We begin with a 69-residue minibinder, modelled against a bacterial 3-ketoacyl-ACP reductase. It sits with two strands hydrogen-bonded along the target's backbone, a helix before them and another after. All the structures and binding effects here are predictions; nothing has been measured.

Here is the target: MEGRAAYATADVSSLEQVERAVDKITSELGTADILINNAGIGKFGSFMDIDPKDWKTVIDVNLMGVYYVTRTVLPQLLEKNKGDIINISSTSGLRGTAGSSAYSASKCGLLSLTELLAQEVRKHNIRVSALTPSMFATEFVSKENVQDHDSEKFMQREKLADYMLAQLKLHPSVFIPSSSLWATNPF

And here is the starting binder: SELEELMEELEEVEEEEEPILEKEEGKELRPIQPMRLVRVNGINYLVVGDVRSVGFALLKAPVREAIAQ

In silico complex, binder last:
């Protein structure tokens, strides 16, 4: 289906690059109705073993990046007096997990950002929600590693997308502020 | 249905734009994230980050070759 998509990239830790990328894709296709914030990187290891530069980069992408994207896109939703923002966090954001210090901190911060923003914009008929999938329901993927997925993990990601669509289809007068999705059998 | 249409449009846009980024001299491309705006049934979805990790990857293997140009 031609002319129904636009693409850009940005260093999400740079507000200027985010603004430029959003400007580009919305000039091509129109303004956003729904924002799904799924930018994220992971760096794992013992608290003392993680390079502080990598630790900061995780925060810069997973938390600051969402802030920059959201502040850039939110005016488009406010003008329409409707819309949705779904922030993809993690069960690691609900509780700290040994070995995931930067990741857990960033995803926990994202939960707080989601809650406060929902309070500020619900009067404008904008729904802001968080998803906290278990790490078994999502994974970080490179294009070269697509073939490493087994069918069971692949179906779990499909079920996450199915849920997001169902949540978005709720009547606009209601919303689910937070949802946690887990694989029934991760074994 | 709506998700399958979204996946097809995201795959098509991704292939058209990726060569530009592969030519960048980027020693530190870790903060670089894709941003995809896709219209499905009159609704503009802006997805920031890897669409595969949120379940949009389910169609990439069987459909990727048919969409690729």

The binder's first strand, with the loop leading into it, runs along target residues R4 to V12. Its second strand pairs with target D33 to A39. The first helix rests near the target's N-terminus, and the second reaches target M164. This is our first baseline. Each mutant is made from the baseline of the moment and replaces it only if predicted to bind better.

Introduced into the baseline, P31I produces no net change in predicted binding. This loop proline lies against target D11 and V61 and makes a backbone hydrogen bond with V12. Isoleucine keeps V61, gives up the others and finds I41, while binder L58 gains contact with target I36 and M164. The gains and losses may simply cancel, and we keep proline.

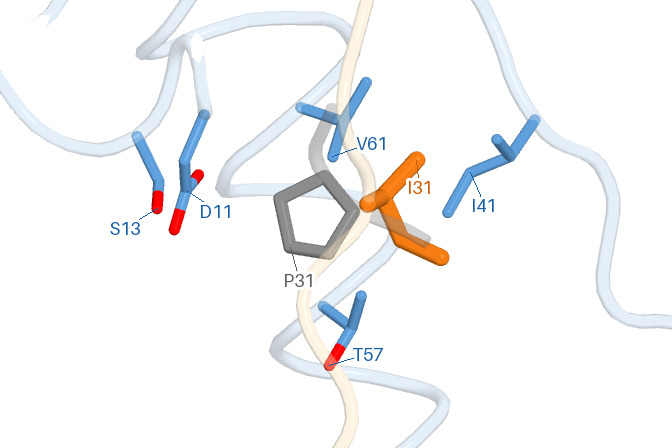
P31I, with the old side chain in gray, the new one in orange, and target D11, S13, I41, T57 and V61 in blue. The close-ups each come from a single predicted structure, whose polar contacts are dashed; the description keeps to bonds found in a majority of the models.

If we introduce R39L/L58N, what we see in the prediction is steady binding. On the first strand, leucine preserves arginine's backbone pairing with target R4 and its contact with target L29, but loses the hydrogen bond to the L29 backbone. That bond appears dispensable. Position 58, in the second helix, has no consistent partner on either side of this comparison. Neither edit is kept.

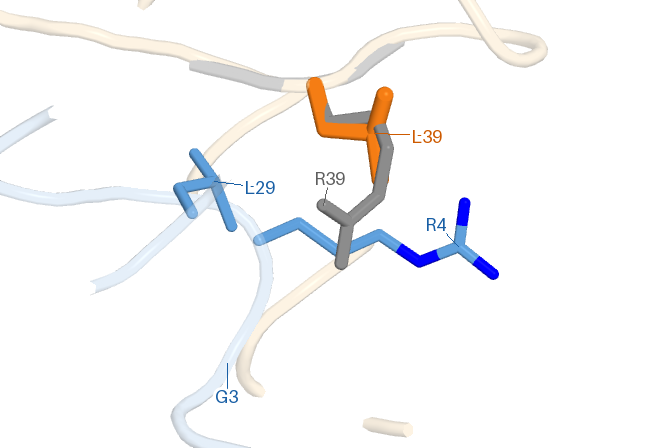
R39L beside target G3, R4 and L29.

Introduce Q33P/V54P and what you get is an improvement in predicted binding. In the loop, P33 does what glutamine did, bonding to the backbone of target A10 and touching V12 and A39. At the start of the second helix, position 54 trades target N38 and M164 for F136, R157 and L160. The pose shifts too: binder E14 and V51 form a salt bridge and a hydrogen bond, respectively, with target R157, while some contacts elsewhere drop away. Proline often suits the first turn of a helix and may help seat this one, although this mutant cannot separate the edits. Both enter the baseline.

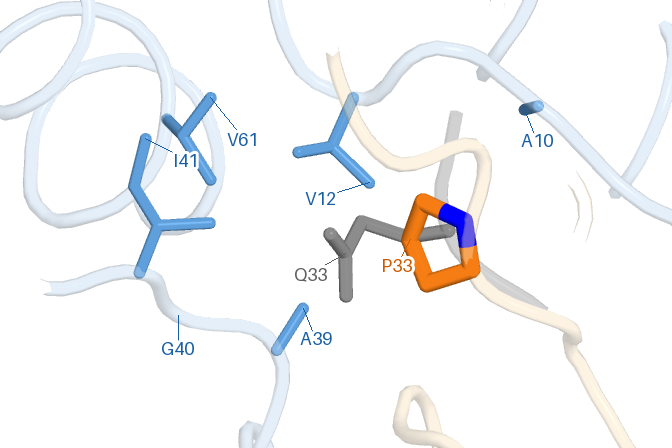
Q33P among target A10, V12, A39, G40, I41 and V61.

We can annotate L37N/Y45R as neutral for predicted affinity. On the first strand, L37 nestles among target I25, T26, L29 and A32. Asparagine retains I25 and L29 and adds hydrogen bonds to the backbone of I25 and G30, perhaps compensating for the lost packing. On the second strand, arginine leans on target I34 just as tyrosine does. The baseline stands.

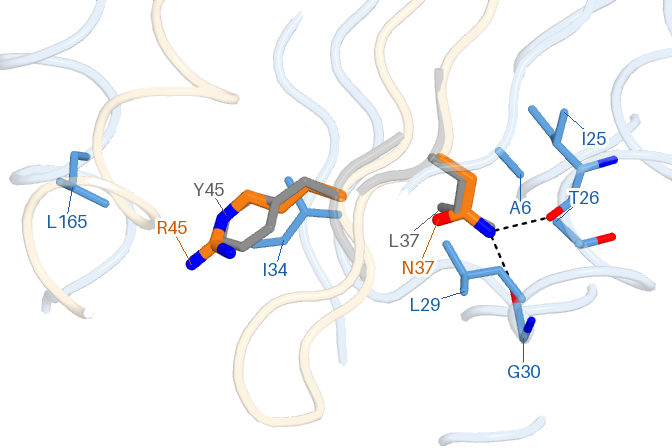
L37N/Y45R, with target residues including I25, T26, L29, G30 and I34.

M35I, in summary, is predicted to be a neutral change. Methionine reaches from the first strand to V18 and A21 on a target helix, whereas the shorter, branched isoleucine meets I25. Both preserve the backbone pairing with target A8, so this nonpolar surface seems to accept either shape. We stay with methionine.

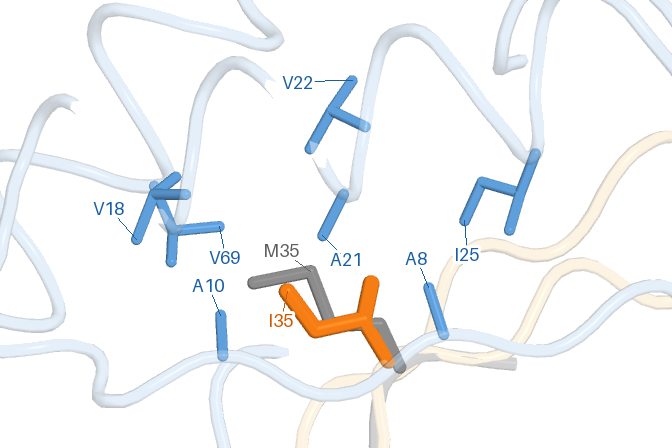
M35I near target A8, V18, A21 and I25.

Once E28F is introduced, the modelled interaction persists at about the same strength. The loop glutamate sits near another negative charge, target D54. Phenylalanine removes that pairing but only grazes target I41, G42, K43 and D54. Presumably the repulsion is mild and the ring buries too little to matter. We leave this edit behind.

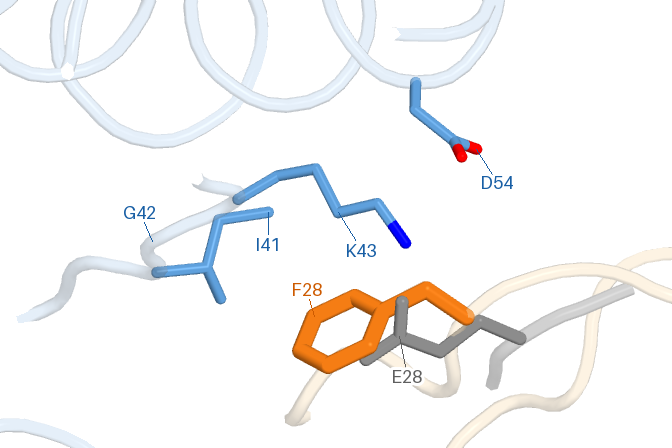
E28F beside target I41, G42, K43 and D54.

Introduced into the baseline, R36N/S53Y produces a large loss in predicted binding. Beforehand, R36 on the first strand lies against target Y7, and the backbone of loop residue S53 hydrogen-bonds to target R157. Afterwards, the binder cannot be placed reliably, so we have no new contacts to read. Asparagine may be too short to cover Y7, or tyrosine may crowd the turn into the second helix. We cannot tell which edit is responsible, and both are dropped.

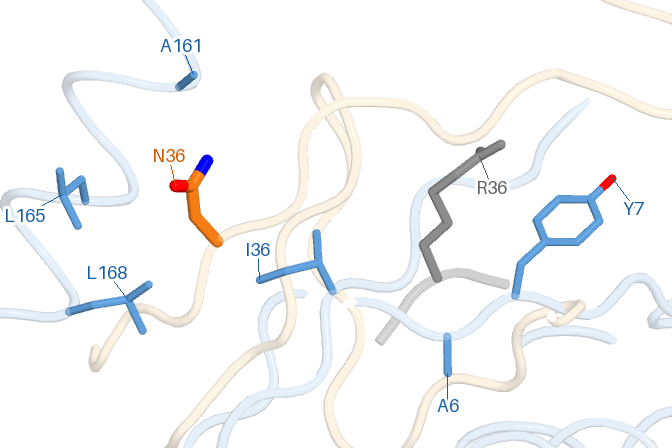
R36N, with the mutant overlaid on the baseline's pose and target A6 and Y7 among the residues drawn.

If we introduce N44Y/P54I, what we see is far looser predicted binding. N44, on the second strand, hydrogen-bonds to the backbone of target L29, G30 and T31, while its own backbone pairs with D33 and I34. Binder P54 rests against target F136, R157 and L160. The mutant has no trustworthy placement. Tyrosine probably cannot reproduce asparagine's compact network, and isoleucine may disturb the start of the helix, but their effects are not separated. The baseline is unchanged.

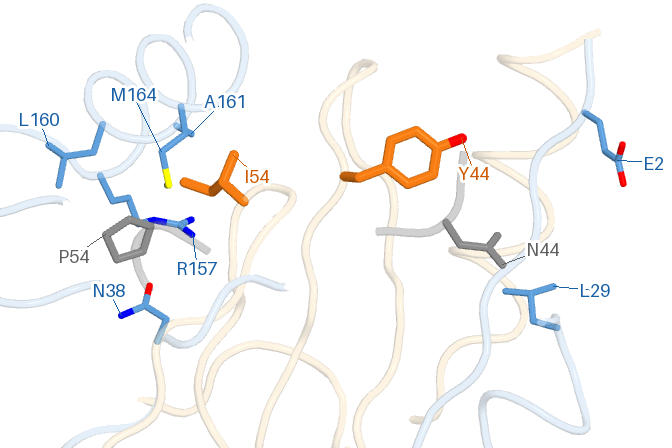
N44Y/P54I overlaid on the baseline's pose, with target residues including L29, N38, R157, L160 and M164.

Introduce E2Q and what you get is no shift in predicted binding. At the tip of the first helix, glutamate only brushes target M1, E2 and G3. Glutamine does likewise, reaching R4 as well. Charge seems to count for little at so light a contact, and glutamate stays.

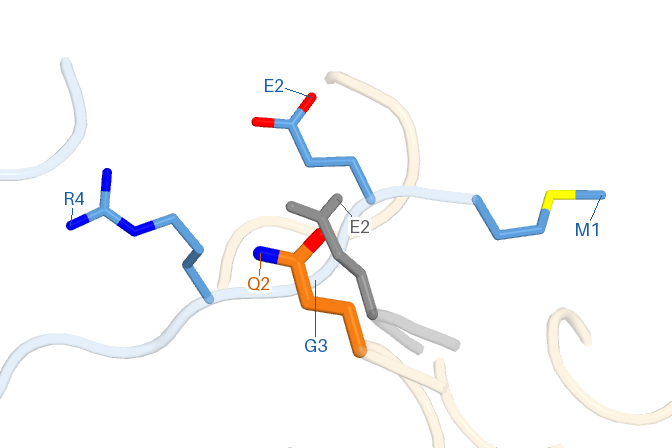
Binder E2Q next to target M1, E2, G3 and R4.

For P62I, the predicted annotation is affinity-enhancing. Proline and isoleucine both just skim target L165, so the direct contact does not explain the gain. This position lies well inside the second helix, where proline interrupts backbone hydrogen bonding, and replacing it may steady the helix. Elsewhere, binder E2 and N41 gain hydrogen bonds to the backbone of target G3 and E2, respectively, and binder E14 no longer sits near the like charge of target E158. We carry I62 forward.

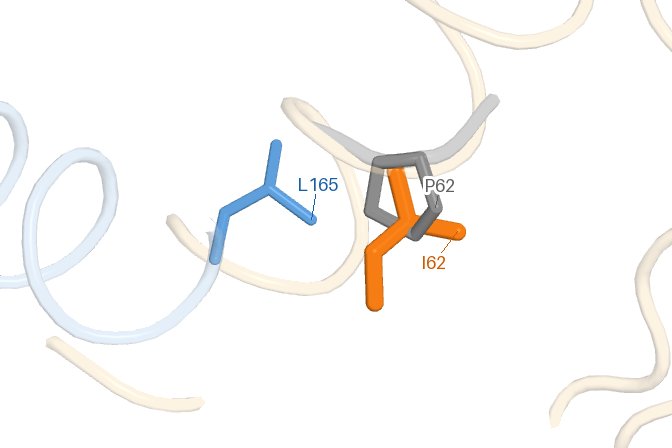
P62I beside target L165.

The summary for P33Q is a neutral change in predicted binding. Restoring glutamine preserves the backbone bond to target A10 and the contacts with V12 and A39. Because this undoes half of our earlier pair at no evident cost, it suggests that V54P supplied most of that gain. The baseline retains P33.

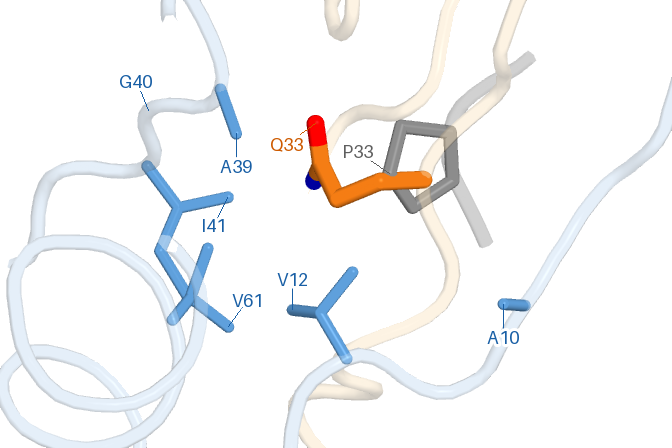
P33Q among target A10, V12, A39, G40, I41 and V61.

Once I32V is introduced, the predicted interaction holds essentially unaltered. Isoleucine in this loop spans target T9, A10 and D11. Valine, a carbon smaller, keeps T9 and A10 but lets go of D11, so that extra reach apparently contributes little. We keep isoleucine.

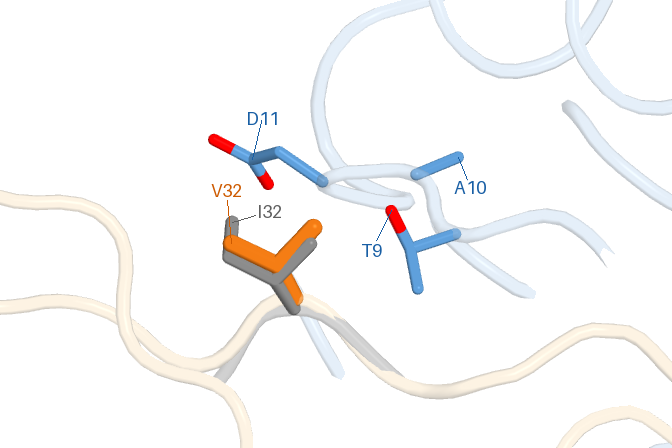
I32V against target T9, A10 and D11.

Introduced into the baseline, A57D produces no net change in computed binding. Alanine in the second helix already touches target R157, and aspartate adds a salt bridge to it. Why no benefit? A charged group must shed water to form such a pair, which can cost as much as it returns. Contacts also rearrange around the first strand, with both gains and losses. Alanine remains.

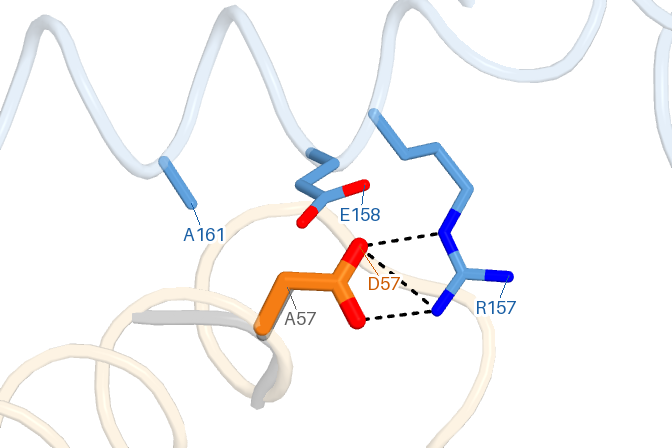
A57D near target R157, E158 and A161.

If we introduce P19A, what we see is tighter predicted binding. Neither residue makes lasting contact with the target, so the effect is probably indirect: alanine favors a helix, and removing proline may let the first helix settle differently. Binder E9 now touches and hydrogen-bonds to target Y7, and binder L29 meets target D54, while the bond from binder P33 to target A10 is among the contacts lost. The Y7 contacts also appeared with A57D, so they are unlikely to be the whole explanation. A19 joins the baseline.

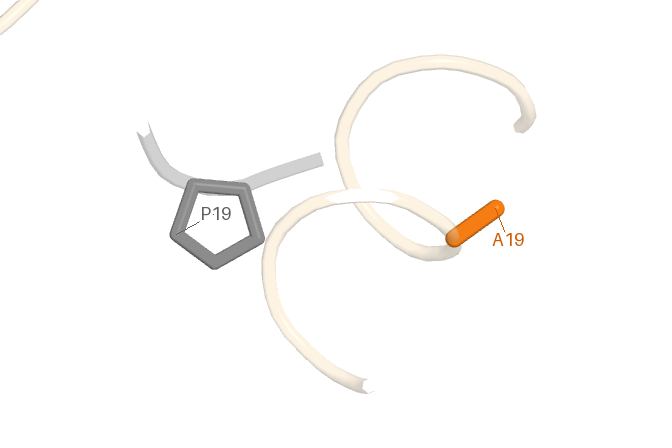
P19A, with the previous binder overlaid on the new pose and no target residue near enough to draw.

Introduce E65R and what you get is no shift in expected binding. Glutamate, late in the second helix, forms a salt bridge with target K169. Arginine still touches that lysine, but now sets positive against positive. Such flexible side chains may be screened by water, which would explain why reversing the charge matters so little. We keep glutamate.

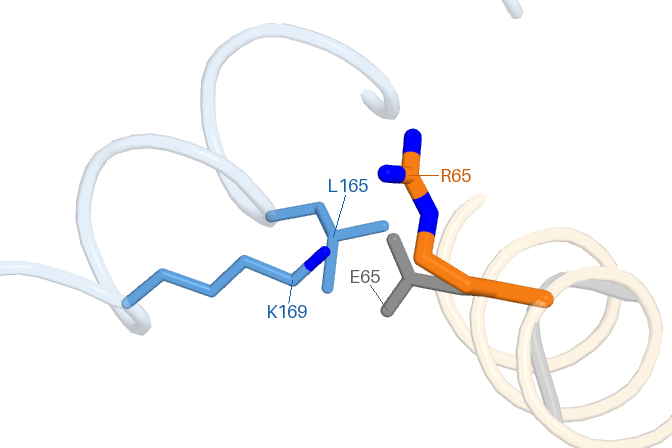
E65R beside target L165 and K169.

We can mark P31V as affinity-neutral in the prediction. The loop loses its backbone bond with target V12, and valine makes only glancing contact with target I41. As with isoleucine earlier, the design seems able to spare that bond. Proline stays in place.

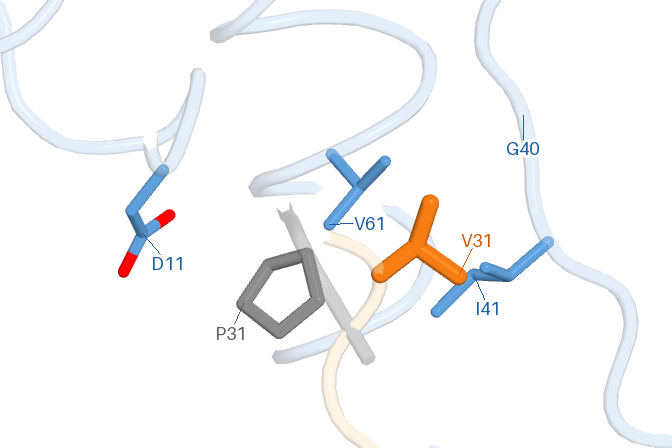
P31V near target D11, G40, I41 and V61.

In summary, A61I is a neutral change for predicted binding. Alanine in the second helix scarcely reaches target L165, while the larger isoleucine settles against target A161 and D162. That patch is partly charged and may offer little reward for added hydrophobic bulk. The edit is not adopted.

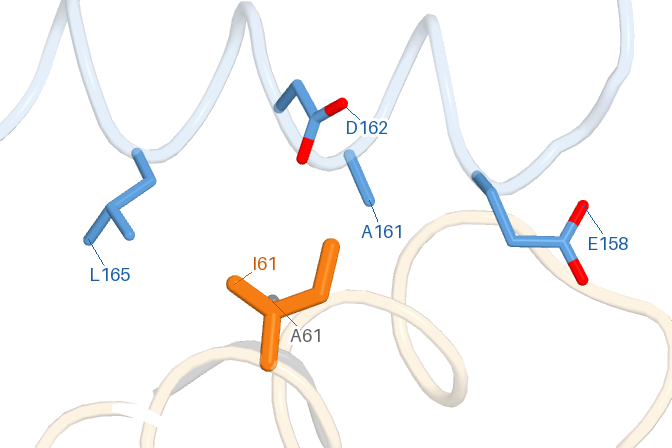
Binder A61I with target E158, A161, D162 and L165.

The best design, then, carries P19A/Q33P/V54P/P62I. It is predicted to bind far better than the start, and its interface is modelled with confidence.

Here is its sequence: SELEELMEELEEVEEEEEAILEKEEGKELRPIPPMRLVRVNGINYLVVGDVRSPGFALLKAIVREAIAQ

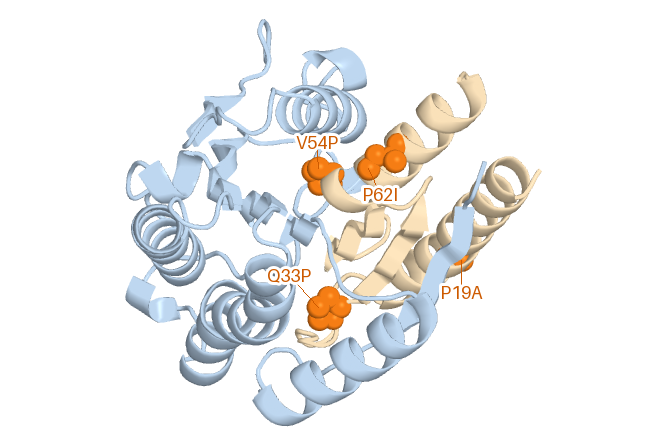
The final complex, with the target in pale blue, the binder in pale orange and the side chains that differ from the start as orange spheres.

So what does this target want? The predictions favor a binder that pairs backbone to backbone with it, through M35, L37 and R39 on the first strand and N44, L46 and V48 on the second. Positions 35, 37 and 39 accept other side chains while that pairing survives. Nonpolar L46, V47 and L58 cover target L35, I36, V73, M164 and L165, although 46 and 47 were never varied, and asparagine at 58 was tolerated early on.

They also favor proline at binder position 54, where the second helix starts against target R157 and L160, and helix-compatible replacements for proline at 19 and 62, which have little or no target contact. Adding or reversing charges along the second helix, or exchanging hydrophobic residues in the loop before the first strand, brings no predicted benefit.

What the predictions warn against is R36N/S53Y and N44Y/P54I. Until those edits are separated, the cautious choice is to keep a long arginine at 36 over target Y7, an asparagine at 44 to bond with the target's backbone, a small serine at 53, and the proline that follows it.